Side-chain replacements in a nanobody designed against the ribonuclease P protein component

Target, the ribonuclease P protein component from Chromatiales: MPSLAFTRAQRLLKPEQFTRVFRTGRRRGDACFTVIATSGPGPSARLGLAVSKKVSKSAVQRNRIKRLVRESFRKHGADYGKLDIVVMARPGAAGCDNAALTNSIDTLLERTARLCDASRSS

Starting nanobody (numbered sequentially, not by an antibody scheme): EVQLVESGGGLVQAGGSLRLSCVASGISFDGEPNAWYRQPPGNERDWVATILDERQFYADSVKGRFTVSRDNAKNTLYLQMNSLEPEDTATYYCWDILNGIWGQGTLVTVSS

Here is the predicted structure of the unmutated complex.
Amino acid sequence: MPSLAFTRAQRLLKPEQFTRVFRTGRRRGDACFTVIATSGPGPSARLGLAVSKKVSKSAVQRNRIKRLVRESFRKHGADYGKLDIVVMARPGAAGCDNAALTNSIDTLLERTARLCDASRSS
Amino acid sequence: EVQLVESGGGLVQAGGSLRLSCVASGISFDGEPNAWYRQPPGNERDWVATILDERQFYADSVKGRFTVSRDNAKNTLYLQMNSLEPEDTATYYCWDILNGIWGQGTLVTVSS
């Protein structure tokens, strides 16, 4: 299996990067996650994450959710183009098993990327 | 039913301060990302500030003058606005990011 690392270049780290997403981004959500995304300036997609303690008090559970989102991004991020993406877990995410979370985030990121492409093309 | 109700707007002279409130019902703000937007007269709705977990993000035009905060016990989002300028005149809206719900808005008018 080829290595699909989640590198520092693929992360939203600086406040200005988050600011751009919040200023110009398009929102999409389901029971498990809410995503805001906008076109980014870099060569590839970048990901920022938020999984608060209100989603789960268990650090193990919060890390499980984060890992599944990063996994989806690693596997499919090249298909998203140059998006800057903020993923926020909803309280419902803690009650979902790994398969449900994976299906949710895969579907949501794909839909969000299509919305951003359609808006730009029009 | 989720509802967001803004209050605290009004007429204020330049250099003054106002504190806006947004009270949520039907949802809990605790631990959720929320934002303030504003729509100046005759213009598009502009992003002002976002609270995400314990991080706050601000538009460049308000940074250092505005502070977003939340009181989870009162289920209320706040926007403290200091050193107000006429360019801050707008209808201010709160936005619950996770549910995509907007409030009705509260008008802020800053006079010279």

All structures here are predictions, and each binding outcome is computed from the modelled interface rather than measured.

Round 1. Changing binder glutamate 32 to tyrosine in CDR1 and leucine 98 to histidine in CDR3 is predicted to strengthen binding. Tyr32 packs against target Pro91, which the glutamate only grazes. His98 keeps the leucine's backbone hydrogen bonds to target Arg27 and Arg90 and still bonds to Thr34, while adding packing on Met88 and a hydrogen bond to the Ala89 backbone. These gains appear to outweigh the lost contacts of binder Tyr37 with target Phe22 and binder Trp95 with target Ile36, although neither replacement can be credited alone. The variant becomes the parent, the design on which further replacements are made.

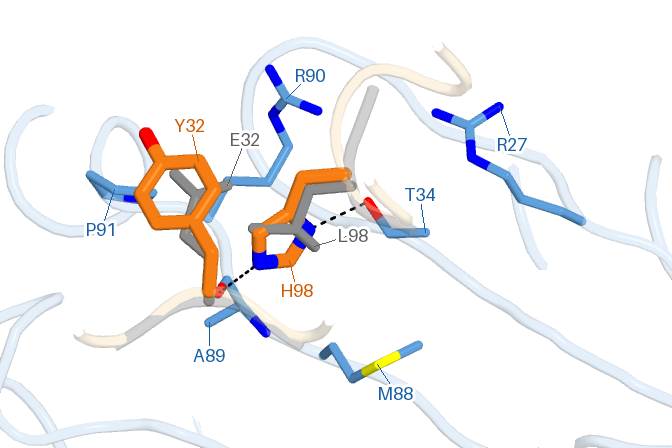
Replacements to Tyr32 and His98 near target Arg27, Thr34, Met88, Arg90 and Pro91, with old side chains gray, new ones orange and target residues blue. The close-ups each come from a single predicted structure, whose polar contacts are dashed; a bond that most other predictions lack is treated as absent in the text.

Round 2. Two CDR2 replacements, leucine 52 to phenylalanine and tyrosine 58 to phenylalanine, are predicted to be severely damaging. In the parent, Leu52 rests against target Ala50 and Met88, whereas Tyr58 hardly reaches target Thr19. The variant cannot be placed reliably on the target, so its contacts are unknown. A rigid ring may fit poorly where the leucine sits, but the loss of the tyrosine hydroxyl cannot be excluded as a cause. The parent is retained.

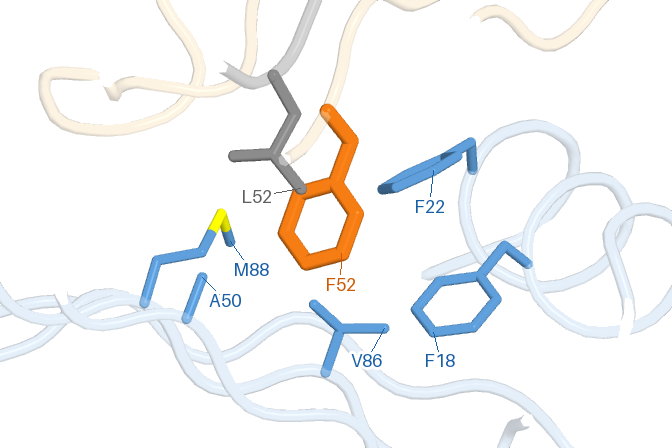
Leucine 52 to phenylalanine, with target Phe18, Phe22, Ala50, Val86 and Met88.

Round 3. Leucine 52 to tryptophan, tyrosine 58 to arginine and asparagine 99 to arginine together are predicted to weaken binding greatly. No dependable binding geometry emerges. Tryptophan puts much more bulk at the contact with target Ala50 and Met88. In CDR3, Asn99 hydrogen-bonds to target Arg90 in the parent, so an arginine there could bring like charges together. Either effect is plausible, and none of the replacements is kept.

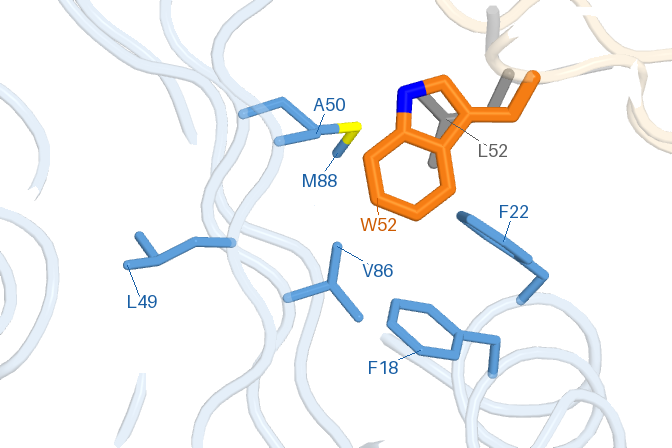
Leucine 52 to tryptophan, laid onto the parent's pose beside target Phe18, Phe22, Ala50 and Met88.

Round 4. Combining aspartate 30 to tyrosine, tyrosine 32 to valine and leucine 52 to glutamate is predicted to be highly damaging. The parent's Asp30 only brushes target Lys54, but Tyr32 and Leu52 both pack on nonpolar target residues. Valine may fall short of target Pro91, and glutamate would bring a charge against Ala50 and Met88. The modelled complex is too uncertain to distinguish these explanations, and the parent stands.

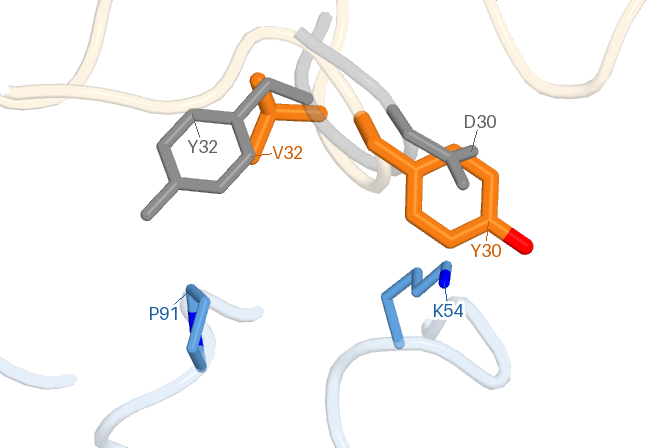
Aspartate 30 to tyrosine and tyrosine 32 to valine, superimposed on the parent's pose near target Lys54 and Pro91.

Round 5. With glycine 31 changed to tyrosine and phenylalanine 57 to tryptophan, binding is predicted to weaken. In CDR1, Tyr31 packs on target Lys54, which the glycine scarcely meets. In CDR2, Trp57 covers the same helical patch as the phenylalanine, formed by target Pro15, Phe18 and Phe22. Binder Tyr37 regains its hydrogen bond to the target Phe22 backbone, while binder Leu52 leaves target Ala50. These contacts do not readily explain the decline. Both replacements are discarded.

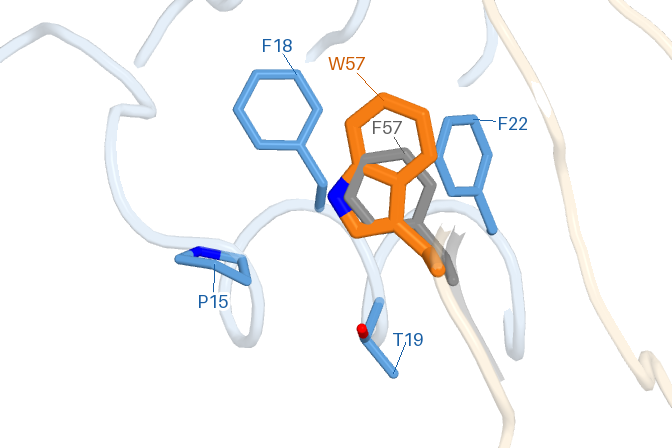
Phenylalanine 57 to tryptophan, with target Pro15, Phe18, Thr19 and Phe22.

Round 6. Glycine 31 to arginine, proline 33 to isoleucine and isoleucine 97 to leucine are jointly predicted to weaken binding sharply. In the parent, Pro33 of CDR1 and Ile97 of CDR3 both lie against target Met88, and Ile97 makes a backbone hydrogen bond to target Arg27. The variant has no credible docked arrangement. Disturbed packing around the methionine is one possible cause, and a new positive charge near target Lys54 is another. The parent is unchanged.

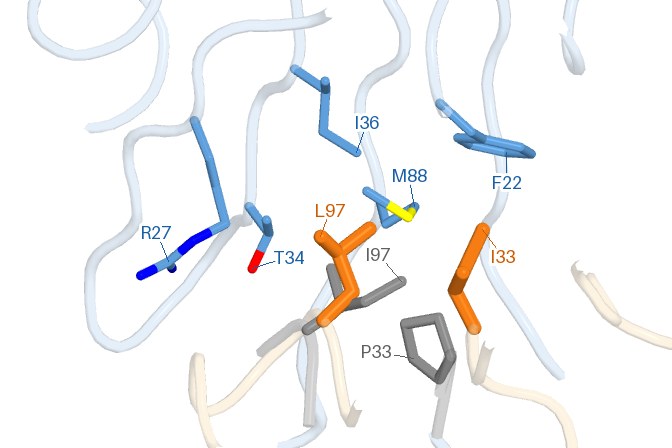
Isoleucine 97 to leucine and proline 33 to isoleucine, with target Phe22, Arg27, Thr34, Ile36 and Met88.

Round 7. Changing aspartate 30 to glutamate, leucine 52 to glycine and histidine 98 to aspartate is predicted to be severely damaging. Glycine removes the side chain that meets target Ala50 and Met88. Aspartate removes the ring from a residue that engages target Thr34, Met88, Ala89 and Arg90. Both seem more disruptive than lengthening the acid at position 30, but the variant's placement is unresolved and the effects cannot be separated. Nothing is carried forward.

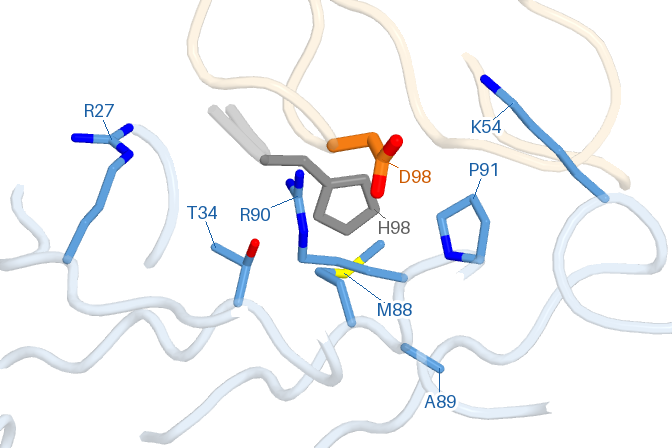
Histidine 98 to aspartate, with target Arg27, Thr34, Met88, Ala89 and Arg90.

Round 8. Aspartate 30 to serine and glycine 100 to asparagine are predicted to be tolerated, leaving binding about the same. Ser30 gives up a marginal contact with target Lys54, while Asn100 in CDR3 packs on target Arg27, which the glycine only skims. Binder Leu52, Arg55 and Ile97 gain contacts with target Phe18, Leu49 and Thr34, respectively, but binder Tyr32 and Pro33 lose their packing on target Pro91 and Met88. Gains and losses apparently balance, and the parent is kept.

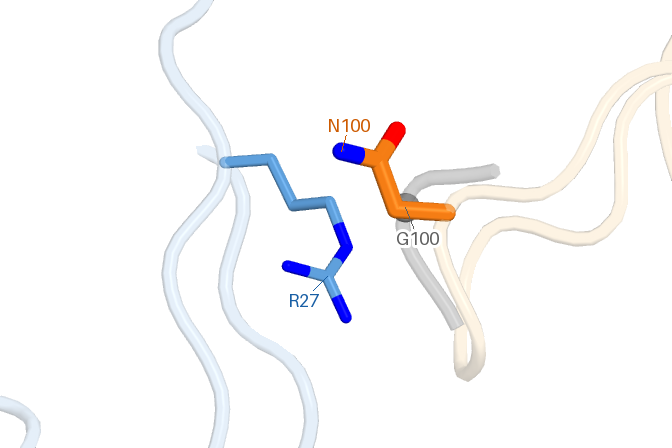
Glycine 100 to asparagine, beside target Arg27.

Round 9. Histidine 98 to aspartate, paired with asparagine 99 to aspartate, is predicted to weaken binding greatly. Both parent residues hydrogen-bond to target Arg90, so acids might seem suitable, yet the variant yields no trustworthy complex. Opposite charge apparently cannot make up for the particular shape and hydrogen bonding of the residues removed. The parent remains in place.

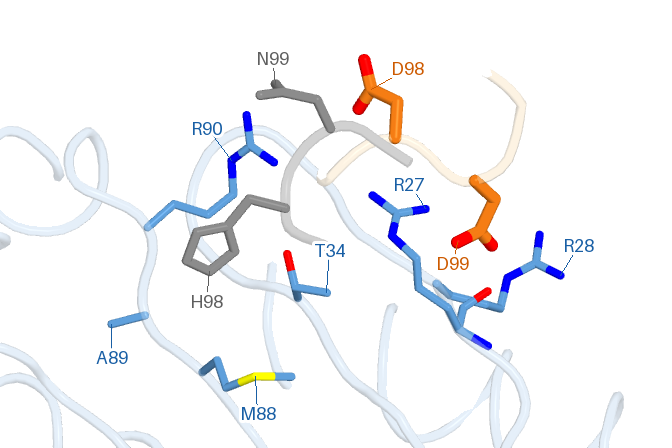
Histidine 98 and asparagine 99 each changed to aspartate, laid onto the parent's pose near target Arg27, Thr34, Met88 and Arg90.

Round 10. The combination of tyrosine 32 to serine, histidine 98 to aspartate and glycine 100 to asparagine is predicted to be highly damaging. It removes the rings that pack on target Pro91 and on Met88 and Arg90, and the new contacts cannot be assigned. Because Asn100 is tolerated in round 8, suspicion falls on the other two replacements. The variant is set aside.

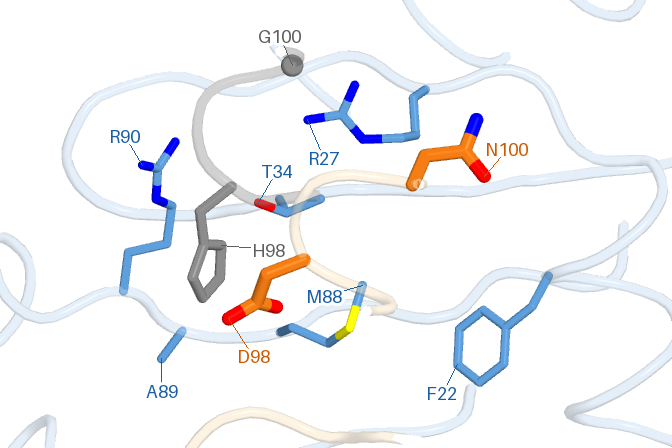
Histidine 98 to aspartate and glycine 100 to asparagine, with target Arg27, Thr34, Met88 and Arg90.

Round 11. On its own, histidine 98 to isoleucine is predicted to weaken binding sharply. The nanobody no longer has a well-defined position on the target. Isoleucine cannot form side-chain hydrogen bonds near target Thr34 and Ala89, but neither can the starting leucine, which does dock. Shape may therefore matter too: isoleucine branches next to the main chain and could disturb the backbone hydrogen bonds to target Arg27 and Arg90. His98 stays.

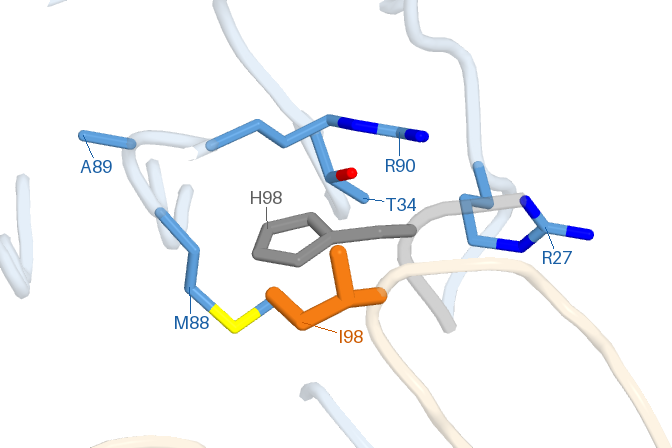
Histidine 98 to isoleucine, with target Arg27, Thr34, Met88, Ala89 and Arg90.

Round 12. The single replacement of glycine 100 to aspartate is predicted to be advantageous. Asp100 turns a glancing contact with target Arg27 into packing, although binder Ile97 loses its contact with target Met88. The similarly sized asparagine in round 8 also packs on this arginine without a net gain, which suggests that the negative charge helps. That inference is tentative, since no salt bridge is seen and round 8 also alters position 30. This variant becomes the parent.

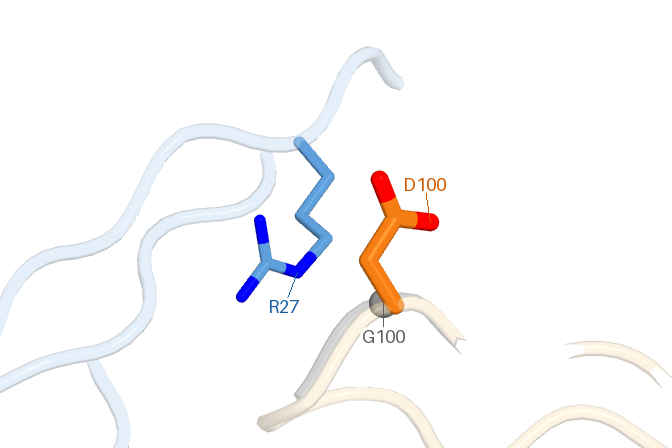
Glycine 100 to aspartate, beside target Arg27.

Round 13. Changing aspartate 30 to tryptophan is predicted to be damaging. In the current parent, Asp30 both packs on target Lys54 and forms a salt bridge with it, and Trp30 keeps only the packing. Binder Arg70 also comes close to that lysine, so an attraction is probably exchanged for a repulsion. Binder Tyr32 shifts from target Pro91 to Lys54, and binder Pro33 and Asn99 lose their contacts with target Met88 and Arg90, although binder Ile97 returns to Met88. Asp30 is retained.

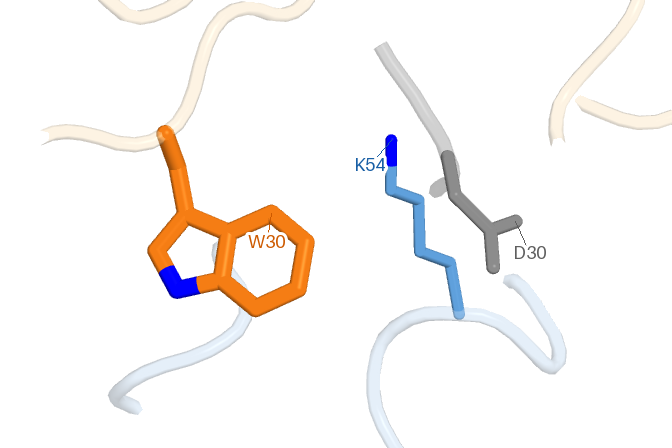
Aspartate 30 to tryptophan near target Lys54, with the parent laid onto the variant's pose.

Round 14. Leucine 52 to phenylalanine, this time with tyrosine 58 to arginine, is predicted to weaken binding greatly. As in rounds 2 and 3, an aromatic ring replaces the leucine that meets target Ala50 and Met88, and no reliable complex results. The repetition is consistent with limited room there. However, each of these variants also replaces Tyr58, which may matter more than its faint contact with target Thr19 implies. The parent stands.

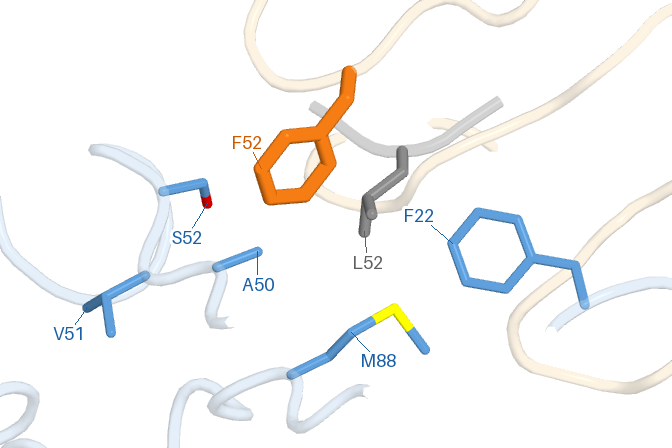
Leucine 52 to phenylalanine, with target Phe22, Ala50, Val51, Ser52 and Met88.

Round 15. Aspartate 53 to tryptophan, alone in CDR2, is predicted to be severely damaging. The parent's Asp53 sits against Ser52 in a target loop, whereas the variant cannot be docked with any certainty. A small polar side chain suits a serine neighbour, and the large indole probably crowds the loop. Losing a negative charge near a basic target surface may also contribute. The replacement is dropped.

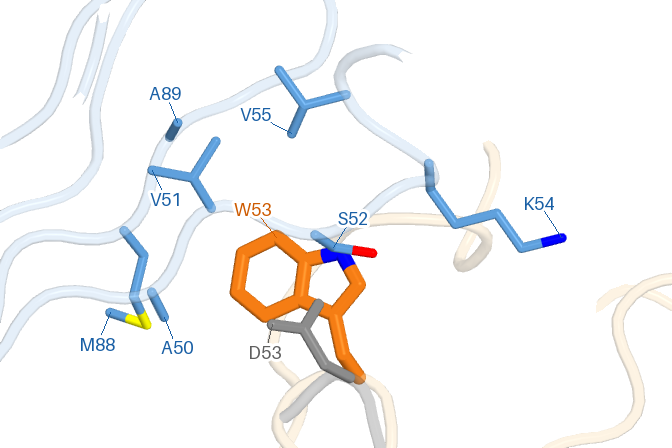
Aspartate 53 to tryptophan, with target Ala50, Val51, Ser52, Lys54 and Val55.

Round 16. Three CDR1 replacements, phenylalanine 29 to aspartate, glycine 31 to asparagine and proline 33 to tyrosine, are predicted to strengthen binding greatly. Tyr33 keeps the proline's contact with target Met88, extends to Ala50 and Ser52, and hydrogen-bonds to the Ser52 backbone. Asp29 packs on target Pro91, whereas the old Phe29 and the new Asn31 have no consistent partner. Binder Asp30 moves its salt bridge from target Lys54 to Arg90 and also meets Pro91. Binder Tyr32 gains target Ser52, while binder Leu52 leaves target Ala50. The contacts point to Tyr33 and a rearranged loop, but the gain belongs to the set as a whole, which enters the new parent.

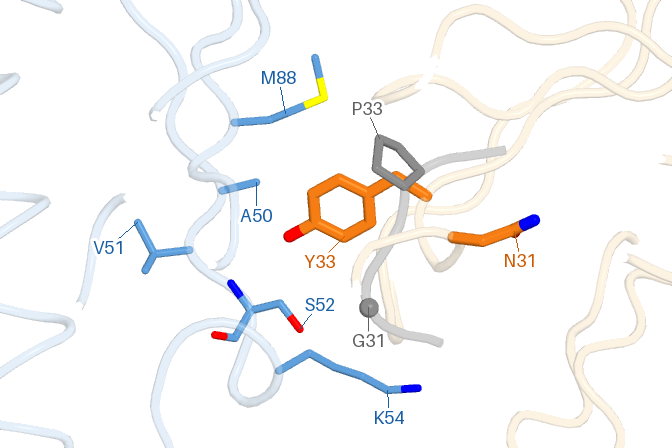
Proline 33 to tyrosine and glycine 31 to asparagine, with target Ala50, Val51, Ser52, Lys54 and Met88.

Round 17. Aspartate 30 to glycine together with tyrosine 33 to arginine is predicted to be highly damaging. Gly30 loses the salt bridge to target Arg90 and only grazes Pro91. Arg33 keeps none of the tyrosine's contacts, perhaps because a charged group is ill suited to target Ala50 and Met88. Binder Asp29 and Tyr32 also release target Pro91 and Ser52, respectively. Binder Leu52 moves from target Phe22 to Phe18, Ala50 and Met88, evidently without compensating. Neither replacement is kept.

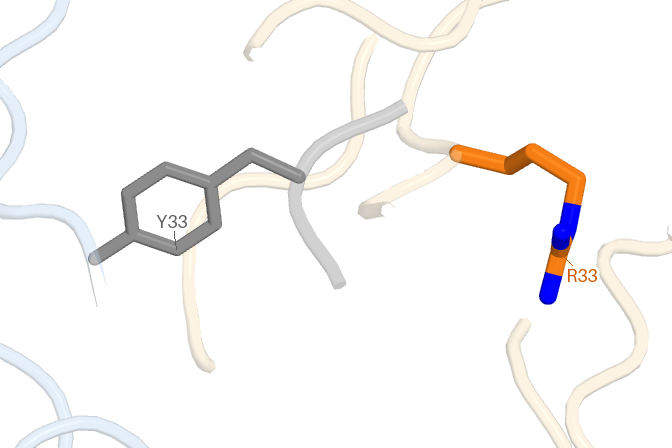
Tyrosine 33 to arginine, with the parent laid onto the variant's pose and no target residue near enough to draw.

Round 18. Made in isolation, histidine 98 to aspartate is predicted to weaken binding sharply. Asp98 retains the backbone hydrogen bond to target Arg27 and the packing on Arg90, but loses the hydrogen bonds to Thr34, Ala89 and Arg90 and the packing on Met88. Binder Asp29 and Tyr32 also leave target Pro91, and binder Asp30 loses its salt bridge. New hydrogen bonds from binder Tyr33 to the target backbone, and packing of binder Leu52 on target Met88, do not appear to compensate. His98 thus seems to support CDR1 contacts as well as its own, and it is retained.

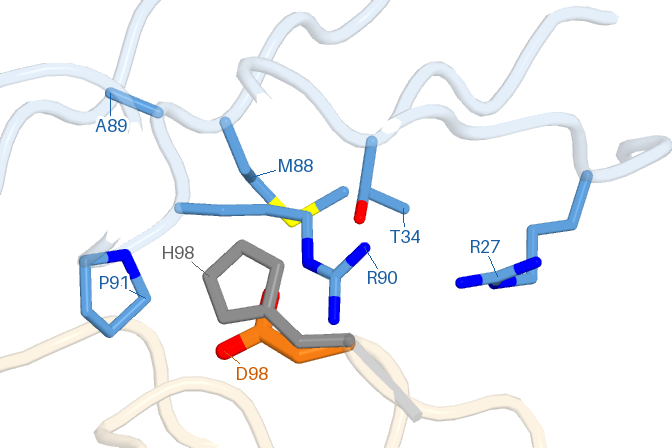
Histidine 98 to aspartate, with target Arg27, Thr34, Met88, Ala89, Arg90 and Pro91.

Round 19. Aspartate 29 to serine and asparagine 99 to serine are predicted to be tolerated, with essentially no change. Ser29 still packs on target Pro91, suggesting that this contact needs no charge. Ser99 loses the hydrogen bond to target Arg90 and only brushes Arg27, and binder His98 loses its backbone hydrogen bond to target Arg90. Those bonds appear dispensable in this setting, but the variant offers no gain and the parent is kept.

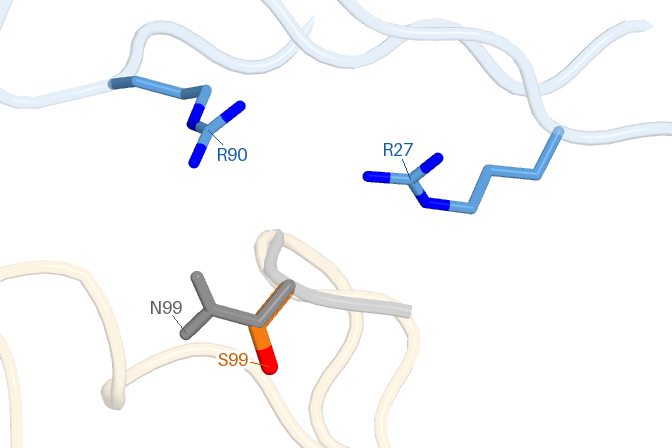
Asparagine 99 to serine, with target Arg27 and Arg90.

The best design is that of round 16, which differs from the start by Asp29, Asn31, Tyr32, Tyr33, His98 and Asp100. Its interface is modelled with confidence, and its predicted binding is far stronger than that of the starting nanobody.

Final sequence: EVQLVESGGGLVQAGGSLRLSCVASGISDDNYYNAWYRQPPGNERDWVATILDERQFYADSVKGRFTVSRDNAKNTLYLQMNSLEPEDTATYYCWDIHNDIWGQGTLVTVSS

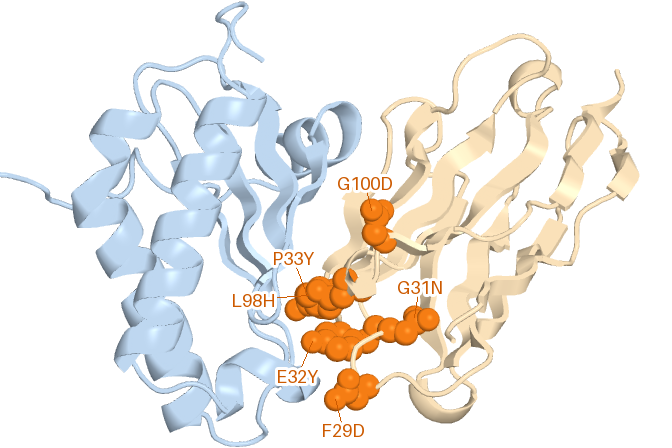
The final complex, with the target pale blue, the binder pale orange and side chains that differ from the start as orange spheres.

The predictions favor a binder that surrounds target Met88, Arg90 and Pro91 with rings able both to pack and to hydrogen-bond. Histidine at binder position 98 has the most direct support, while tyrosines at 32 and 33 are supported as parts of combined replacements. Aspartates are favored at 30, beside target Arg90, at 100, beside target Arg27, and at 53, beside target Ser52. The rest of the modelled interface relies largely on hydrophobic residues present from the start. Binder Trp47, Leu52 and Phe57 cover the target helix around Phe22, and binder Trp95 and Ile97 meet the target strands at Arg27, Ile36 and Met88.

The predictions disfavor aspartate or isoleucine at binder position 98 and tryptophan at 30 or 53. Arginine at 33 and replacements of Leu52 also appear unfavorable, although neither is examined alone, whereas positions 29 and 99 accept serine. On this basic surface, added negative charge appears useful where it supplements existing contacts, but not where it displaces a closely fitted, hydrogen-bonding ring.